# Nanobody design against a DUF3316 domain-containing protein

A helical aspartate, ringed by side chains from the binder's loops, was the landmark of this site on the DUF3316 domain-containing protein from uncultured Psychromonas sp. The binder was a nanobody, numbered here sequentially along its chain. Every structure and binding outcome below came from computation, with no experiment behind it.

Target sequence: MRMTTIKTALIASTMAILSTQAFASNTTTHQATRVVPTADMTSKAAAYDLAFDKLAILKTASPTELNNDLGRVAVNYPNSVELNDGAYITVAEKMNANGNTVYTGLVNVSVTFDMAD

Starting nanobody: QVQLVESGGGLVQAGGSLRLSCGASGTISSLNSMGWYRQASGKQRELVASITNSGSTLYADSVKGRFTISRDNAKNTVYLQMNSLKPEDTAVYYCKASGWEGDYRYTYWGQGTQVTVSS

Predicted complex (target, then binder):
């Protein structure tokens, strides 16, 4: 029996496996939106400032830090997370249980990320 | 108009500490948020830490646990205590302040102070 033939068959199987893995490594691009709340503030101006600073942090965060801050939108490829243009800030006015008005800054963002097919 | 003046930068060994100060002068009654940005050579300016006039703070993940921002509202001065410094903290540090008139937001910047962390 020729041991060379067995090694050749293993090489062919390895090439087929590599072709399958290359095909299986295909990804698709997805988008998601997230709303990141700030701590409650006693004025609308303070809530906007805090939210603006939170957005500034997100804009320069690494992809993995961004993914963590946004609730792990990308499970398989956390390094693929990118912040899209068009983020905006809103402020929710609410009355707390003590009857006092408070303001929550809301950072509205969308991200692009990859998923396995 | 508001003017911001930073101080306290310099050269320090890795693992060392520095304390930055930023004093605000001028028409300062409208200031809400004060903080620190930094810009390393060839990189975007990034927020390091901020503090509101009520004491709420935010930190970049890269500095959490090492840097502490504080504020003396009576002096309109913000401080950044930087501990456990790393070479990647090397940058020009800029003081930033924001304030409001009605719905219009004003942003003010200092001239910057160099922080250099040697390995």

That aspartate was the target's Asp49, and Asp53 lay a turn further along. Nearby were the target's nonpolar Leu50, Phe52 and Ile57, with Met41 on a strand and Thr42 in a loop. Each trial altered the best design so far, called the reference, beginning with the starting nanobody.

## Trial 1: N32M

Due to N32M, the predicted interaction was severely undermined. Asn32 in CDR1 had hydrogen-bonded to the target's Asp49, which a methionine side chain cannot do. The variant could not be placed reliably, so the cause remained uncertain, and the change was dropped.

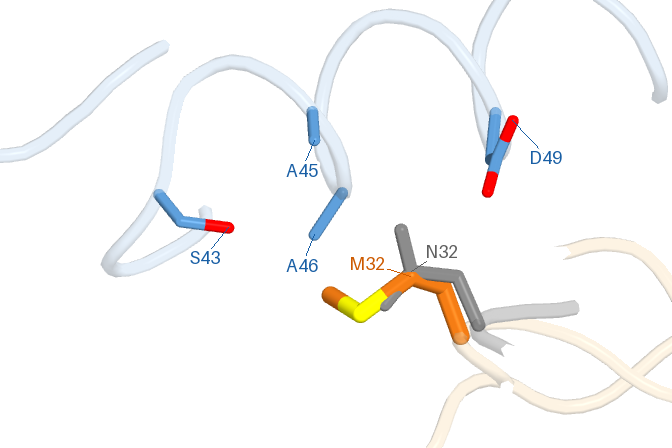
N32M near the target's Ala46 and Asp49, with the old side chain in gray, the new one in orange and target residues in blue. Each close-up shows one of several predicted models, with close polar atoms joined by dashes; the text counts only contacts that most of the models share.

## Trial 2: S33D

Binding-wise, the S33D variant was predicted to be badly impaired. Ser33 in CDR1 had rested against the target's Asp49 and hydrogen-bonded to Asp53. A third carboxylate between those two probably brought repulsion. No dependable pose emerged, and serine stayed.

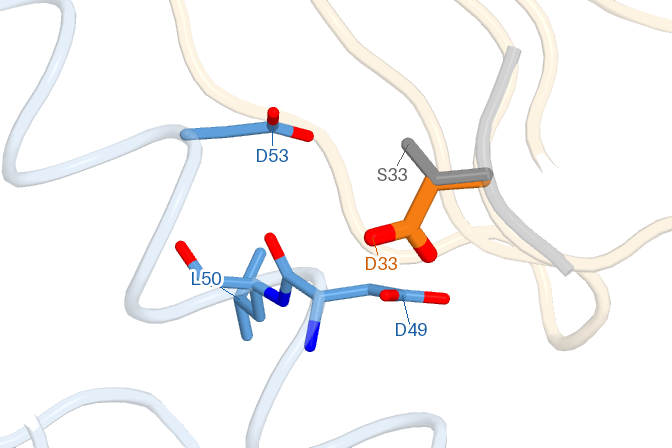
S33D laid onto the earlier design's pose, near the target's Asp49, Leu50 and Asp53.

## Trial 3: N32Y

Variant N32Y, modelled against the target, showed a large loss in affinity. It exchanged the CDR1 amide that bonded to the target's Asp49 for a bulky ring. Without a trustworthy pose, no contacts could explain the loss, and the reference stood.

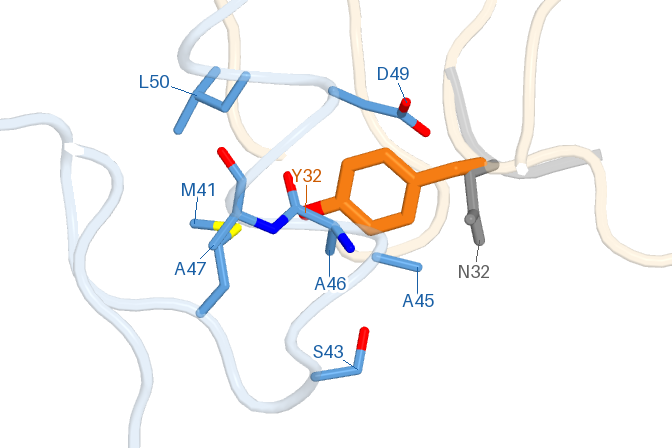
N32Y laid onto the earlier design's pose, near the target's Ala45, Ala46 and Asp49.

## Trial 4: L58A

Against the reference, the L58A variant lost heavily on predicted affinity. Leu58 in CDR2 had nestled among the target's Leu50, Asp53, Lys54 and Ile57. Alanine was presumably too short to fill that space, and the variant had no reliable pose. Leucine was retained.

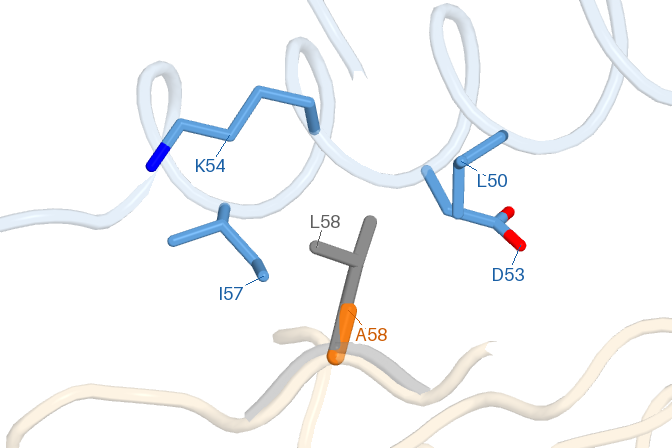
L58A laid onto the earlier design's pose, among the target's Leu50, Asp53, Lys54 and Ile57.

## Trial 5: Y59N

The Y59N variant was expected to leave the binder about as able to bind the target. Both tyrosine and asparagine at this CDR2 position only grazed the target's Ile57, so the ring probably contributed little. The change was not adopted.

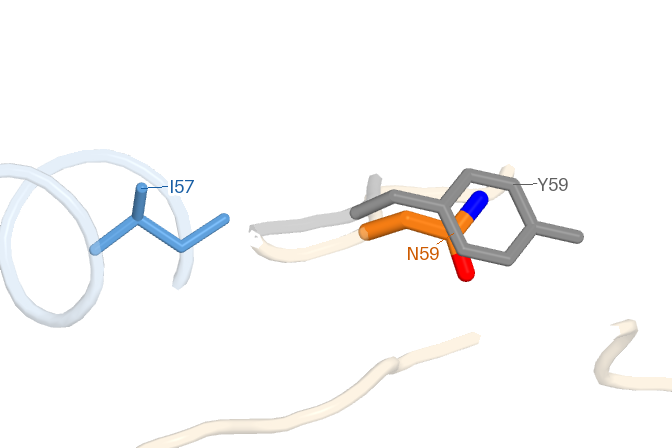
Y59N beside the target's Ile57.

## Trial 6: W100R

Due to W100R, the modelled interaction was greatly weakened. Trp100 in CDR3 had lain against the target's Ala45, Tyr48 and Asp49, and hydrogen-bonded to Asp49. Arginine suits an acid, but likely could not replace the broad indole surface. The pose became uncertain, and tryptophan stayed.

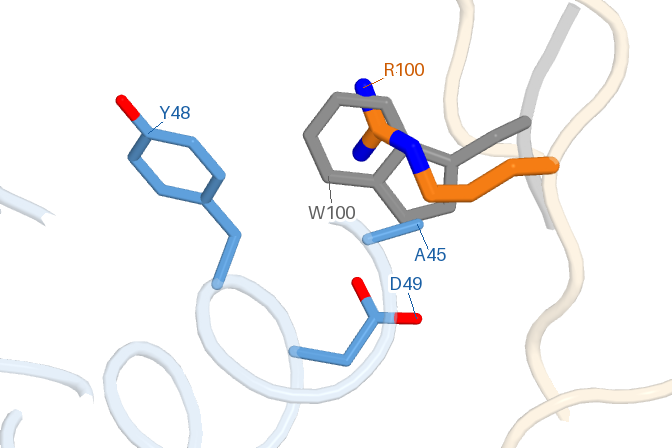
W100R beside the target's Ala45, Tyr48 and Asp49.

## Trial 7: S98R

Predicted binding of the S98R variant was strongly impaired. Ser98 in CDR3 had hydrogen-bonded to the target's Asp49, which was already paired with the binder's Arg105. Another long, charged side chain may have overcrowded the spot. No convincing pose was found, and the change was discarded.

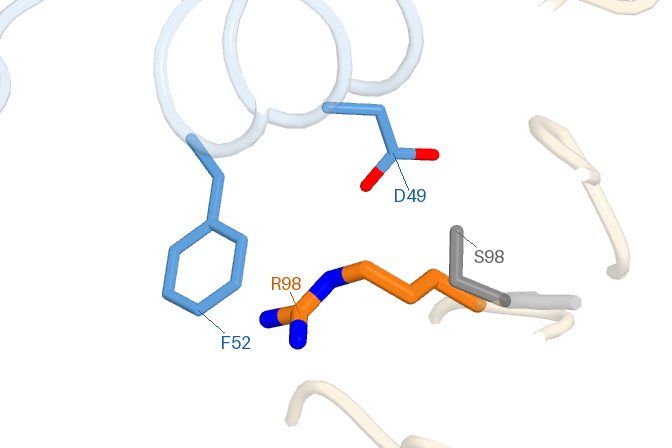
S98R near the target's Asp49 and Phe52.

## Trial 8: S50P+L58D

Variant S50P+L58D showed a steep loss in computed affinity. In CDR2, proline removed the hydroxyl with which Ser50 had bonded to the target's Asp53, while aspartate put a negative charge near that acid in place of Leu58's nonpolar bulk. Either could have been responsible for the unreliable pose, and neither was kept.

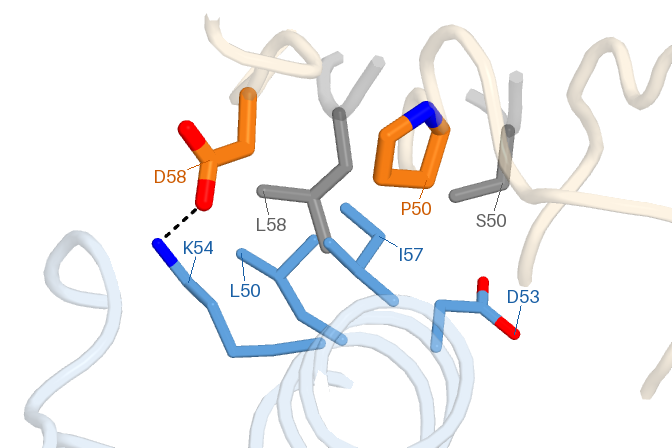
S50P+L58D near the target's Leu50, Asp53, Lys54 and Ile57.

## Trial 9: S56I+G99R

Against the reference, the S56I+G99R variant won on predicted affinity. In CDR2, Ser56 had touched only the target's Met41, whereas Ile56 reached Leu50 too, and the binder's Thr52 also settled against Met41. Position 99 in CDR3 made no lasting target contact as glycine or arginine. Better hydrophobic packing was a plausible explanation, but neither change was tested alone. Both entered the new reference.

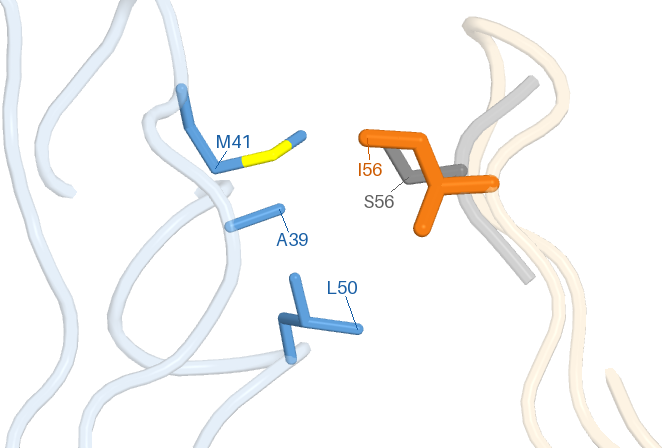
S56I beside the target's Ala39, Met41 and Leu50.

## Trial 10: S54G+L58Y

The S54G+L58Y variant was expected to be far less able to bind the target. In CDR2, glycine gave up Ser54's faint contact with the target's Met41. Tyr58 kept leucine's contacts with the target's Leu50, Asp53 and Lys54 but lost Ile57. The ring may have fitted poorly, although the two effects could not be separated. Both changes were dropped.

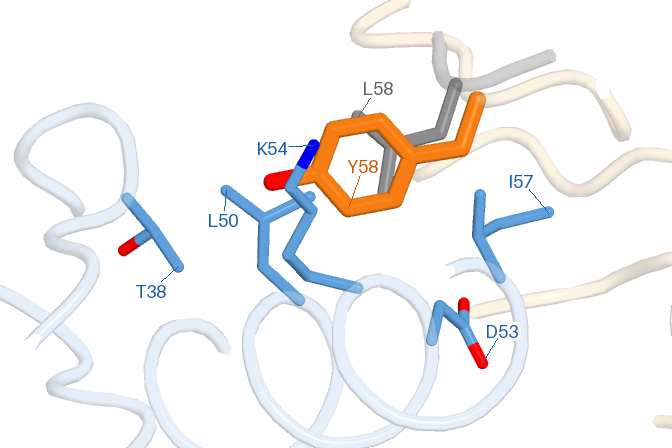
L58Y among the target's Leu50, Asp53, Lys54 and Ile57.

## Trial 11: L58V

Due to L58V, the predicted interaction was sharply undermined. The shorter valine still met the target's Asp53 and Ile57 but no longer reached Leu50 or Lys54. The binder's Asn32 and Ser33 also lost hydrogen bonds to the target's Asp49 and Asp53, respectively, suggesting that leucine helped seat CDR1 as well. The reference was unchanged.

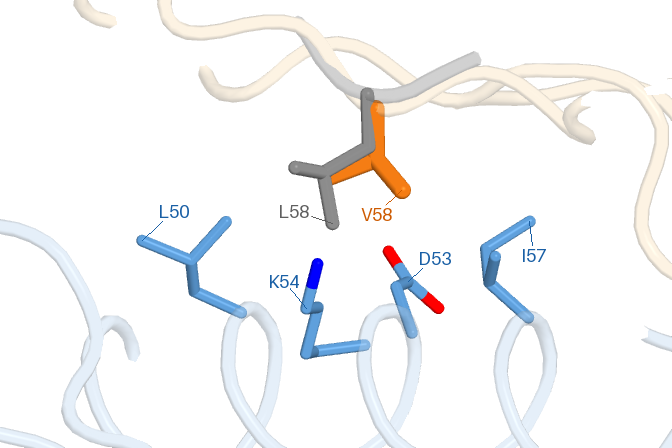
L58V among the target's Leu50, Asp53, Lys54 and Ile57.

## Trial 12: S54E

Binding-wise, the S54E variant was predicted to be improved. Ser54 in CDR2 had merely brushed the target's Met41. Glu54 lay against Met41 and Thr42 and hydrogen-bonded to both the backbone and side chain of Thr42, while the binder's Thr52 gained contact with the target's Leu50. Glutamate apparently had the reach and acceptor atoms to engage this loop. The variant became the reference.

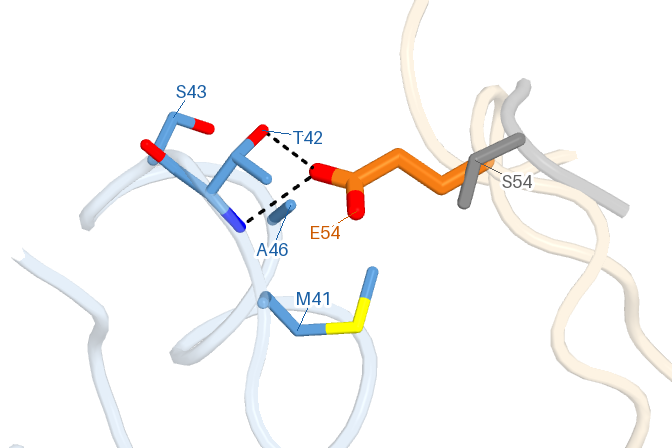
S54E beside the target's Met41, Thr42 and Ser43.

## Trial 13: T52S+E54R

Variant T52S+E54R, modelled against the target, showed a loss in affinity. Without threonine's methyl group, Ser52 in CDR2 lost the target's Leu50 and hardly met Met41. Arg54 only skimmed the target's Asp40, Met41 and Thr42, forfeiting glutamate's hydrogen bonds. The binder's Asn32 also packed less closely. Either change could have contributed, and neither was kept.

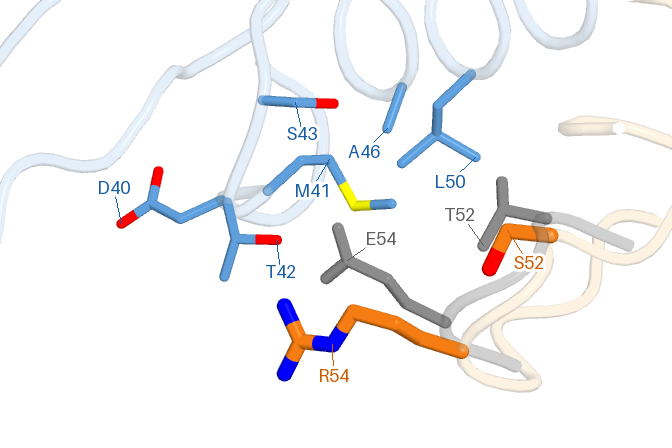
T52S+E54R near the target's Asp40, Met41, Thr42 and Leu50.

## Trial 14: N32Y

Against the reference, the N32Y variant roughly tied on predicted affinity. By now Asn32 hydrogen-bonded to the target's Asp49 and Ala45 backbone. Tyrosine gave up those bonds and rested on Ala45 and Ala46, perhaps an even trade. The contrast with trial 3 suggested that the intervening changes had made the binder more tolerant here. Asparagine stayed.

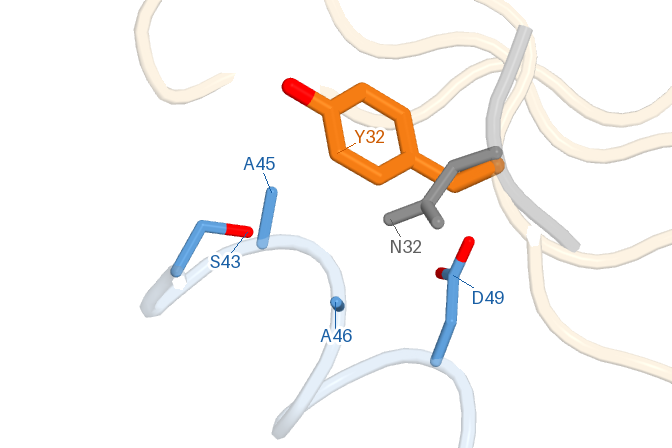
N32Y beside the target's Ala45, Ala46 and Asp49.

## Trial 15: S33R+N53P

The S33R+N53P variant was expected to leave the binder much less able to bind. Arg33 formed a salt bridge with the target's Asp53 and touched Leu50, but lost serine's backbone hydrogen bond to Asp49. In CDR2, Pro53 gave up asparagine's marginal contact with the target's Ala46. The binder's Asn32 and Ser50 also lost packing, so arginine's bulk or proline's rigidity may have displaced the loops. Both changes were rejected.

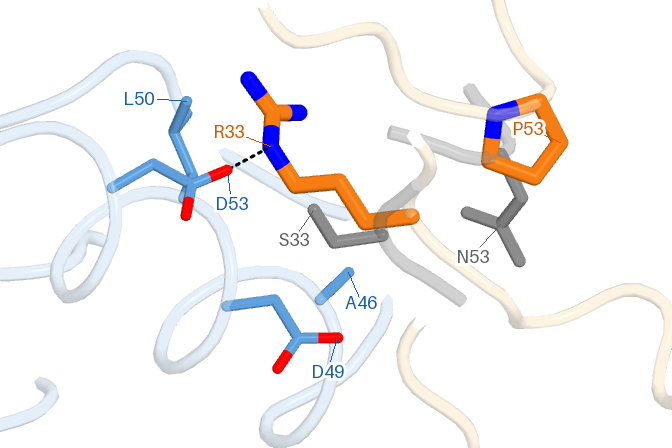
S33R+N53P near the target's Ala46, Asp49, Leu50 and Asp53.

## Trial 16: S33N+S50E

Due to S33N+S50E, the computed interaction was greatly undermined. Both serines had hydrogen-bonded to the target's Asp53. Neither replacement did, and Glu50 brought a probably repulsive negative charge close to it. The binder's Tyr37 gained a bond to that aspartate, but its Asn32, Leu47 and Thr52 each lost a contact. The serines were retained.

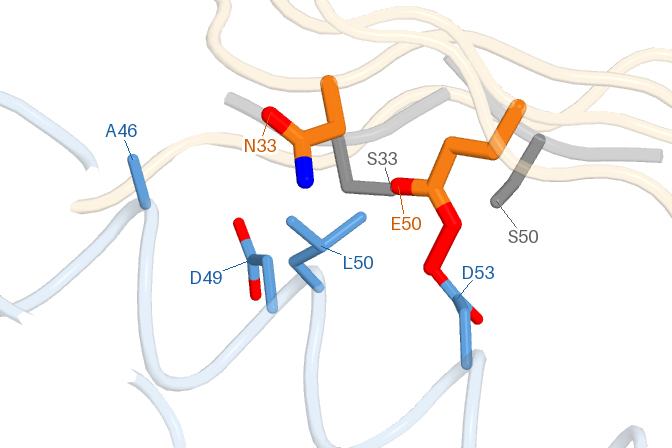
S33N+S50E near the target's Asp49, Leu50 and Asp53.

## Trial 17: S98V

Predicted binding of the S98V variant was essentially unchanged. Valine replaced serine's hydrogen bond to the target's Asp49 with simple packing. Alongside trial 7, this suggested that compactness mattered more here than the hydroxyl. The change was not carried forward.

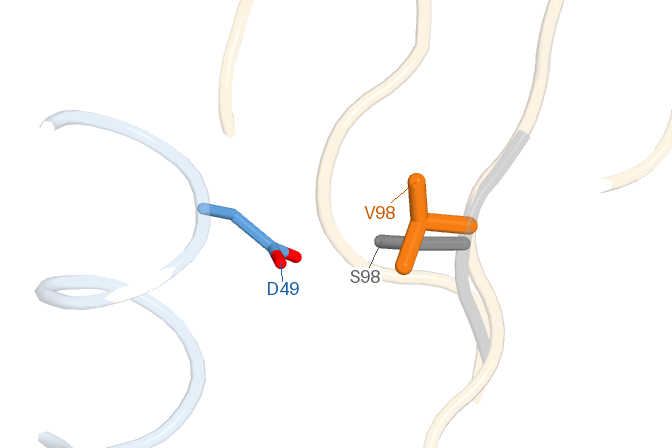
S98V beside the target's Asp49.

## Trial 18: I56T+L58F

Variant I56T+L58F showed a large loss in predicted affinity. The smaller, more polar Thr56 held the target's Met41 but lost Leu50. Phe58 kept leucine's contacts and added the target's Ile57, which the reference's leucine no longer reached. Elsewhere, the binder's Asn32, Ser33 and Glu54 gained contacts, but its Ser33 lost the bond to the target's Asp53, and its Leu47 and Ser50 lost packing. The ring may have shifted the fit, though the contacts did not single out either change. Neither was kept.

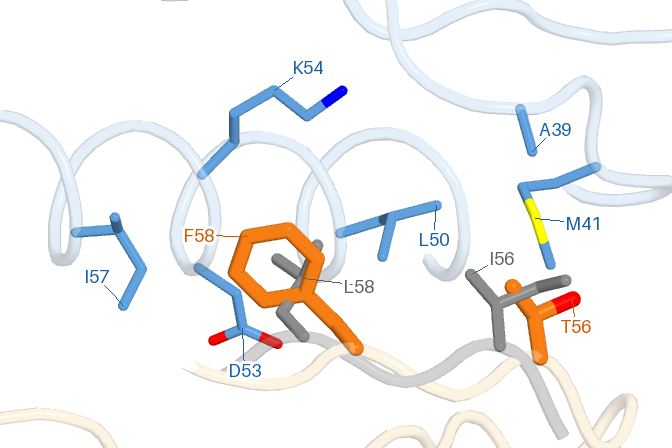
I56T+L58F near the target's Met41, Leu50, Asp53, Lys54 and Ile57.

## The final design and what the target wants

The best design came from trial 12 and carried S54E+S56I+G99R. Its interface was modelled with confidence, and it was predicted to bind far better than the starting nanobody.

Final nanobody: QVQLVESGGGLVQAGGSLRLSCGASGTISSLNSMGWYRQASGKQRELVASITNEGITLYADSVKGRFTISRDNAKNTVYLQMNSLKPEDTAVYYCKASRWEGDYRYTYWGQGTQVTVSS

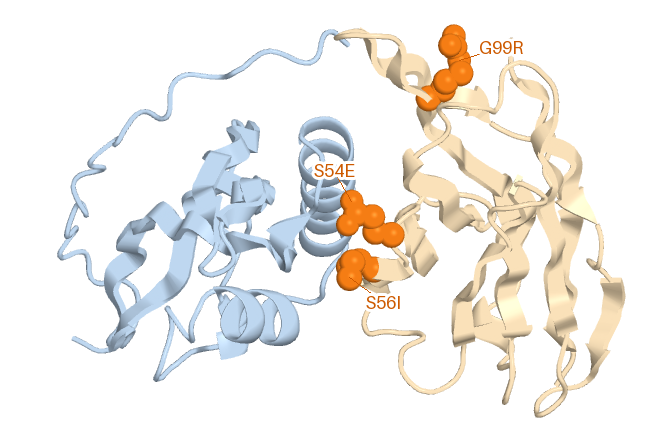
The final complex, with the target in pale blue, the binder in pale orange and side chains that differ from the start as orange spheres.

Around the target's Asp49 and Asp53, the predictions favored small hydrogen-bonding serines at binder positions 33 and 50, a compact residue at 98 and tryptophan at 100. Asparagine at 32 was never bettered, although tyrosine matched it in the improved binder. The binder's Arg105 formed a salt bridge with the target's Asp49 but was never varied.

Beside the target's Leu50, the predictions favored leucine at binder position 58, where every smaller, acidic or aromatic replacement belonged to a much poorer variant. Toward the target's Met41 and Thr42, they favored glutamate at 54 and, on evidence from paired changes only, isoleucine at 56 and threonine at 52.

The predictions argued against adding acids beside the two aspartates, and equally against forcing in arginine at 33, 98 or 100 simply to complement them. A close fit appeared to matter more than opposite charge.